Interviewer: The binder covers two helices and the neighbouring loops of a dinitrogenase iron-molybdenum cofactor biosynthesis domain-containing protein from Chloroflexota.

The target sequence is: MKIIISAKSNQLEGSPDERFGRAAWLIKVDSATGEWQAFPNPGANQSGGAGVAAAQFVIDQKADAVISGDFGPHASRALKAAHIEMYILTGAADSLKKAMELFSQSLLPVFQP

The starting 75-residue minibinder is: MSARERRARDARVARMFMRELFKRYMGGEERAAIRAWADEALRKAPEANKPVYRRPKGVFFDIVRELEAERQQHQ

What does that surface offer?

Designer: The target has a nonpolar patch of Val52, Ile59 and several alanines, bordered by Asp60, Asp64, His74, Arg77 and His83. The binder meets it with helices 1 and 3. All structures and outcomes here are computed, not measured. Each design is compared with the template, meaning the best design so far.

Interviewer: How does Arg9Leu, in binder helix 1, fare?

Designer: Computed binding holds about level, so the template stays. Neither side chain keeps a contact with the target, which probably explains why the charge matters little.

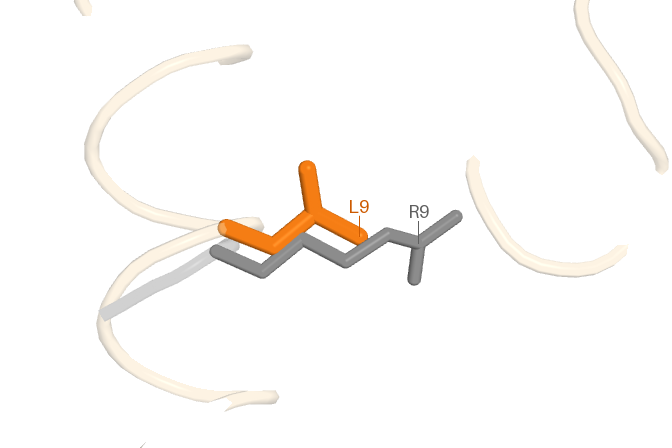
Arg9Leu is shown with the old side chain gray and the new one orange; target residues, blue in close-ups, are too distant to appear here. Here and below, any dashes link polar atoms that lie close in one sampled model; the description keeps to bonds found in a majority of the models.

Interviewer: What about Glu66Thr, in helix 3?

Designer: It underperforms in silico. Glutamate hydrogen-bonds to the target's His74 and forms a salt bridge with its Arg77, whereas the short, neutral threonine only rests against His74. Binder Met26 also loses contact with target Ala53. The missing polar bonds are the likely cost.

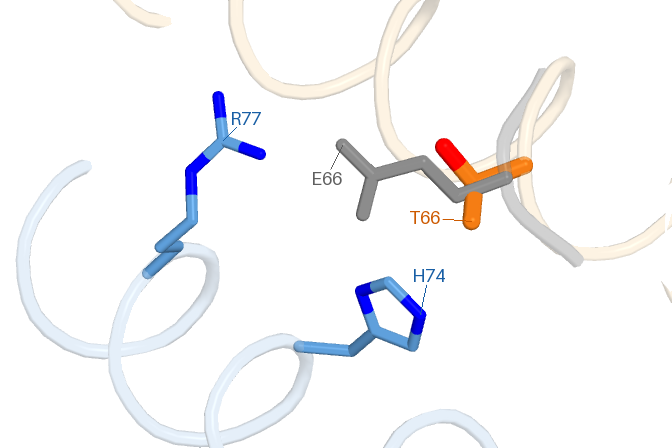
Glu66Thr is shown with target His74 and Arg77.

Interviewer: And Ala14Leu, in helix 1?

Designer: Computed binding goes down sharply. Alanine just grazes target Ala81 and His83. Leucine presses against Ala82 and His83, while binder Ala11 loses its own contact with His83. The extra bulk may disturb how the helix sits.

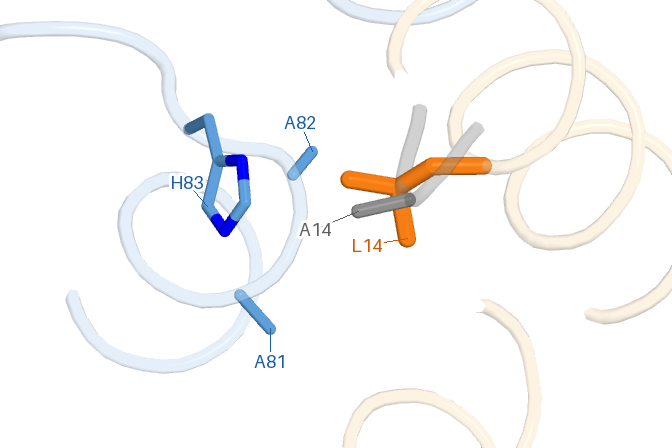
Ala14Leu appears beside target Ala81, Ala82 and His83.

Interviewer: What does Ala11Ile do, in the same helix?

Designer: This design outperforms the template in silico and replaces it. Both residues lie against target His83, but the larger isoleucine plausibly covers more of the ring.

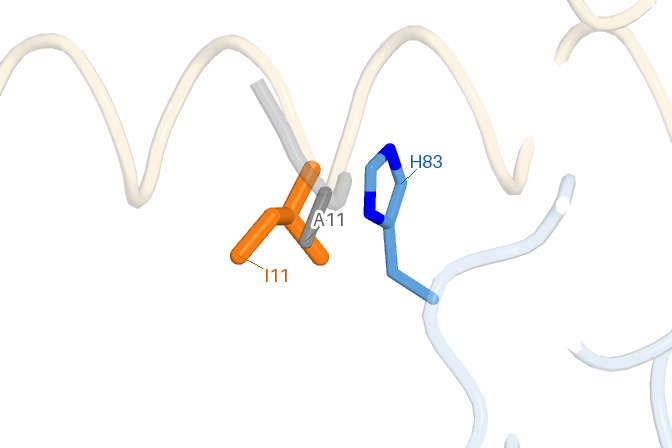
Ala11Ile is shown with target His83.

Interviewer: With Ile11 in place, what comes of Ile63Asp, in helix 3?

Designer: It underperforms badly in silico. Isoleucine nestles against target His74, Arg77 and Ala78. The variant has no reliably predicted placement, so its contacts are unknown, but burying a charge in place of a hydrocarbon is probably costly.

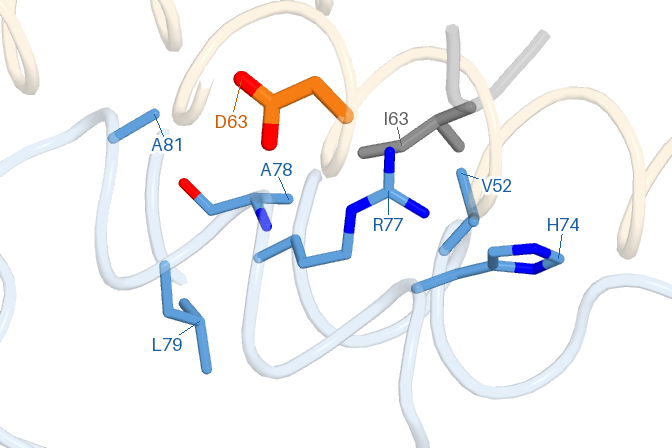
Ile63Asp is laid onto the template's pose, among target residues including His74, Arg77 and Ala78.

Interviewer: How about Phe22Leu, in helix 1?

Designer: Computed binding goes up by a wide margin, making this the template. Phenylalanine touches target Val52, Gln56, Ile59 and Ala78, while leucine keeps only Gln56. The contacts alone don't explain the gain, though a smaller nonpolar side chain may let the helix settle more comfortably.

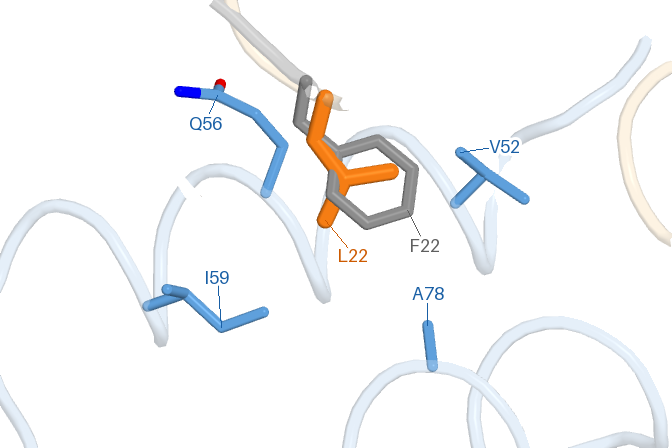
Phe22Leu appears with target Val52, Gln56, Ile59 and Ala78.

Interviewer: What happens with Leu67Tyr, in helix 3?

Designer: Computed binding goes down steeply. Leucine sits against target Val52 and His74, whereas tyrosine lies against Gly48 and Gly49. The long aromatic side chain seems not to fit where leucine does.

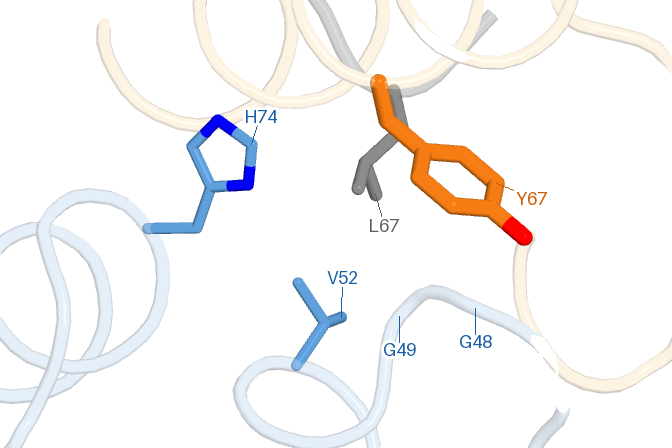
Leu67Tyr is shown with target Gly48, Gly49, Val52 and His74.

Interviewer: And the substitution Ile34Val, in helix 2?

Designer: In silico, it underperforms severely. Isoleucine has no lasting contact with the target, and the variant's placement is uncertain, so the interface offers no explanation. Losing a methyl group might loosen the binder's own packing.

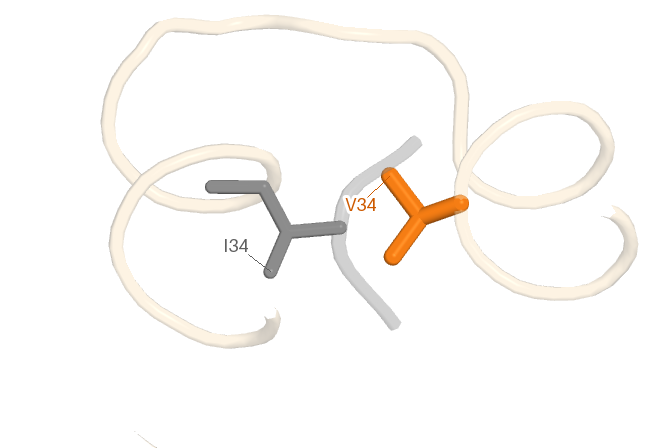
Ile34Val is laid onto the template's pose, with no target residue near enough to draw.

Interviewer: Back in helix 1, how does Leu22His compare?

Designer: It falls far below the template in computed binding. Leucine leans on target Gln56, but with histidine no dependable complex emerges. A polar ring may be a poor match for the nonpolar surface nearby.

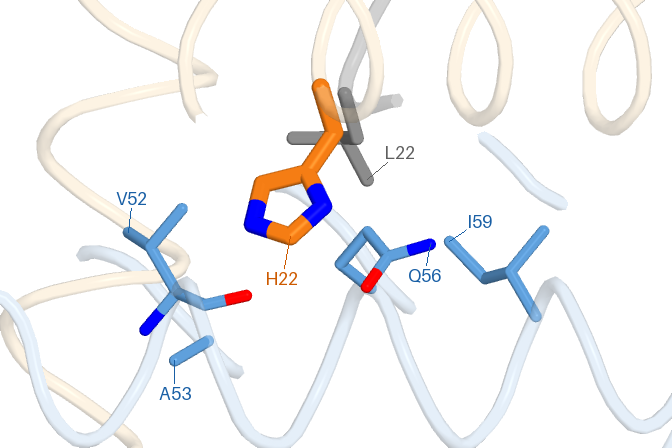
Leu22His is overlaid on the template's pose beside target Val52, Ala53, Gln56 and Ile59.

Interviewer: And Leu22Gln?

Designer: Computed binding again goes down a long way. Glutamine could in principle hydrogen-bond to target Gln56, leucine's partner, but the prediction settles on no trustworthy arrangement. Together, the substitutions here suggest a preference for a nonpolar side chain of moderate size.

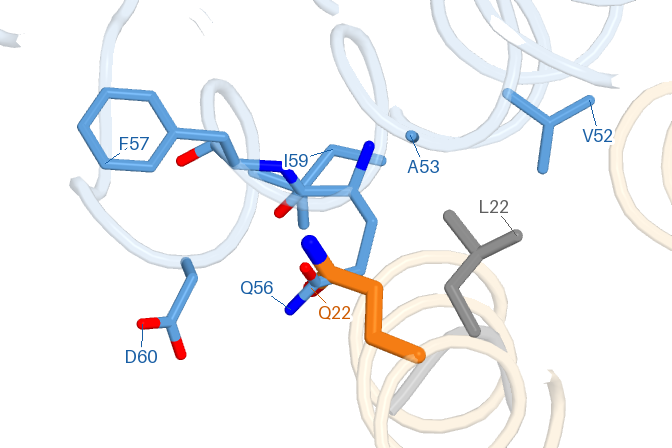
Leu22Gln is overlaid on the template's pose near target residues including Val52, Gln56 and Ile59.

Interviewer: What is the result for Val59Leu, in binder helix 3?

Designer: The design underperforms heavily in silico. Valine fits against target Arg77 and Ala81, which leucine only skims despite being larger. Valine branches closer to the backbone, and that shape may put its methyl groups where this surface can meet them.

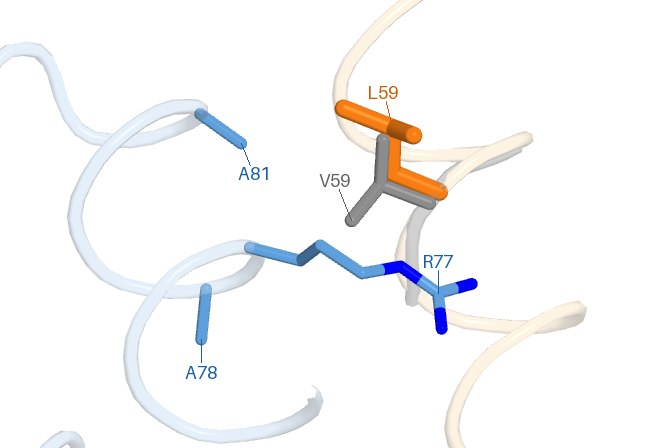
Val59Leu appears with target Arg77, Ala78 and Ala81.

Interviewer: Where does Arg15Ile, in helix 1, land?

Designer: Far beneath the template in computed binding. Arginine forms a salt bridge with target Asp64 and hydrogen-bonds to the backbone of Ala82 and His83. Isoleucine's side chain can do neither, which likely accounts for the drop, although the variant cannot be placed with confidence.

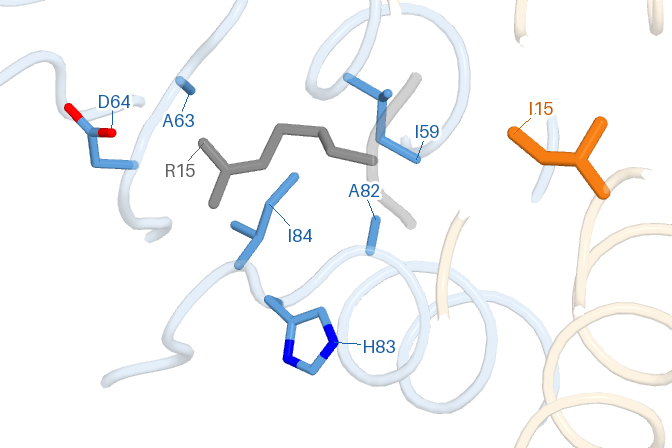
Arg15Ile is laid onto the template's pose, with target residues including Asp64, Ala82 and His83.

Interviewer: What about Ile63Asn, in helix 3?

Designer: Computed binding goes down greatly, and the binding geometry is left unresolved. Asparagine is neutral, so charge alone cannot explain the losses at this position. The spot formed by target His74, Arg77 and Ala78 appears to need nonpolar packing like isoleucine's.

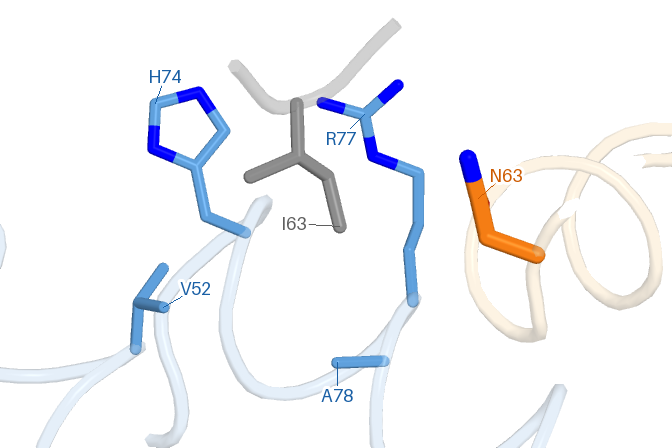
Ile63Asn is overlaid on the template's pose with target Val52, His74, Arg77 and Ala78.

Interviewer: How does Arg19Gly, in helix 1, turn out?

Designer: Computed binding goes up, and the substitution joins the template. Arginine touches target Ile59 and forms a salt bridge with Asp60, but also sits near the positive Lys62. Glycine only brushes Ile59, and binder Met18 now gains contact with that residue. Less repulsion and the new packing may outweigh the lost salt bridge.

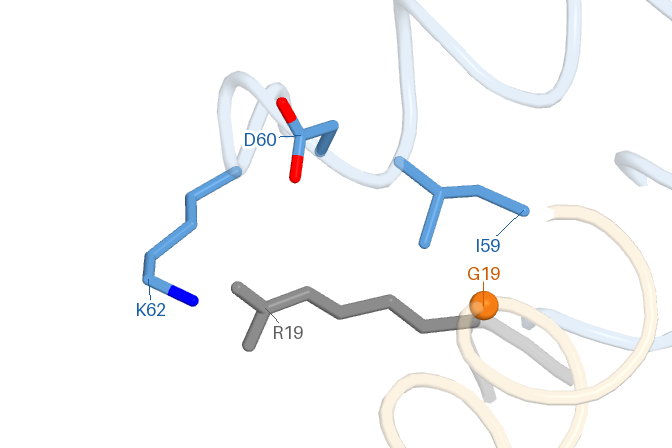
Arg19Gly is shown with target Ile59, Asp60 and Lys62.

Interviewer: And Met26Arg, further along that helix?

Designer: It roughly ties in silico, so methionine stays. Methionine touches target Ala53, while arginine also reaches Val52 and Gln56, hydrogen-bonding to the latter. The cost of drawing a charged group out of water may cancel those additions.

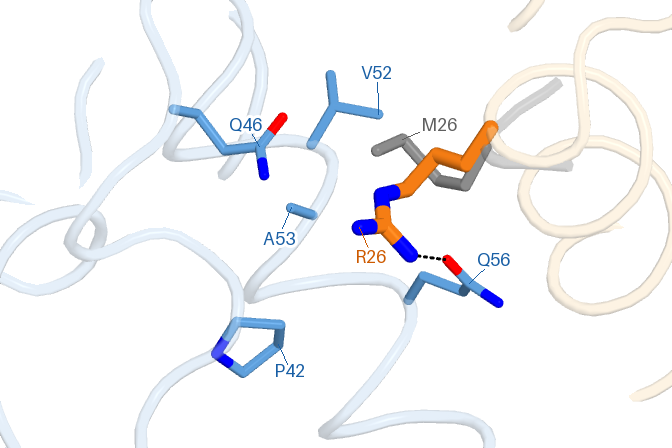
Met26Arg appears with target residues including Val52, Ala53 and Gln56.

Interviewer: What does Met18Phe do, also in helix 1?

Designer: It underperforms the template in silico. Methionine lies against target Ile59 and Ala82. Phenylalanine keeps Ile59 but trades Ala82 for Ala78 and Ala81. A flexible chain probably follows this surface better than a rigid ring.

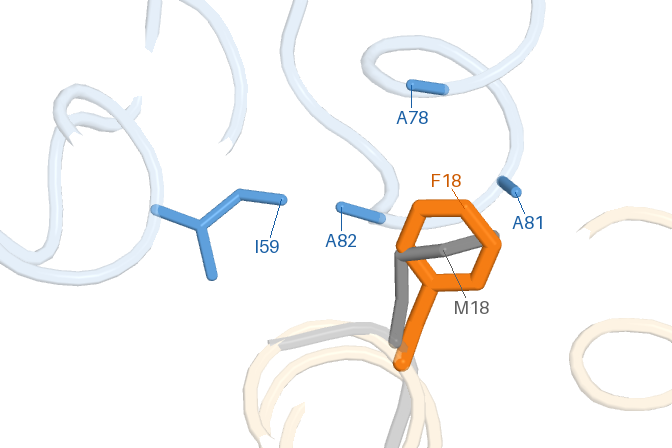
Met18Phe is shown with target Ile59, Ala78, Ala81 and Ala82.

Interviewer: How does Leu67Val, in helix 3, compare?

Designer: Computed binding is essentially unchanged, and the template keeps leucine. Valine holds the contact with target His74 and gives up Val52. Given the tyrosine result, this position seems to tolerate a smaller aliphatic residue more readily than a large ring.

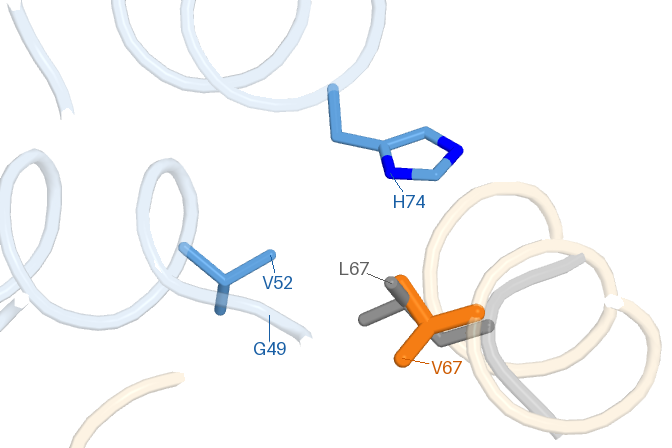
Leu67Val appears beside target Gly49, Val52 and His74.

Interviewer: Which design comes out best overall?

Designer: The one carrying Ala11Ile, Arg19Gly and Phe22Leu. It far outperforms the start in silico, and its interface is predicted with confidence.

Its sequence is: MSARERRARDIRVARMFMGELLKRYMGGEERAAIRAWADEALRKAPEANKPVYRRPKGVFFDIVRELEAERQQHQ

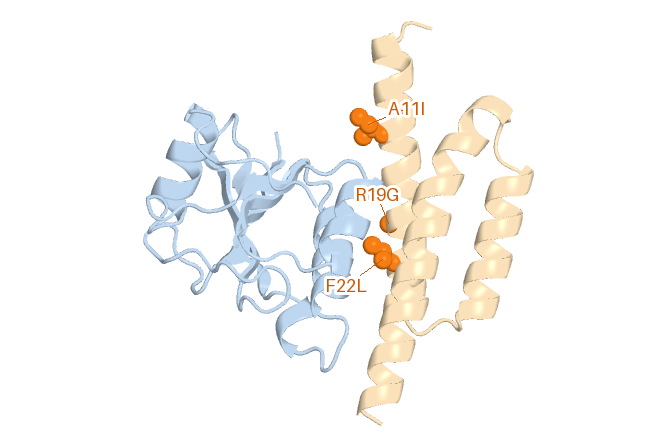
The whole final complex is shown with the target pale blue, the binder pale orange, and the substitutions Ala11Ile, Arg19Gly and Phe22Leu as orange spheres.

Interviewer: So what does this target want from a binder?

Designer: The predictions favor a closely fitted nonpolar face with polar anchors at its edges. On binder helix 1, that means Ile11 against target His83, flexible Met18 against Ile59 and Ala82, and medium-sized Leu22 against Gln56. On helix 3, it means Val59 against target Arg77 and Ala81, Ile63 against His74, Arg77 and Ala78, and leucine or valine at position 67 beside His74. The anchors are binder Arg15, reaching target Asp64 and the backbone of Ala82 and His83, and binder Glu66, reaching target His74 and Arg77.

The predictions also favor alanine over leucine at binder position 14, glycine over arginine at 19, and keeping Ile34 away from the interface in helix 2. They disfavor removing either anchor, polar residues at 22 or 63, leucine at 59, and aromatic rings at 18, 22 or 67. On this surface, the fit of a side chain appears to matter more than how many residues it touches.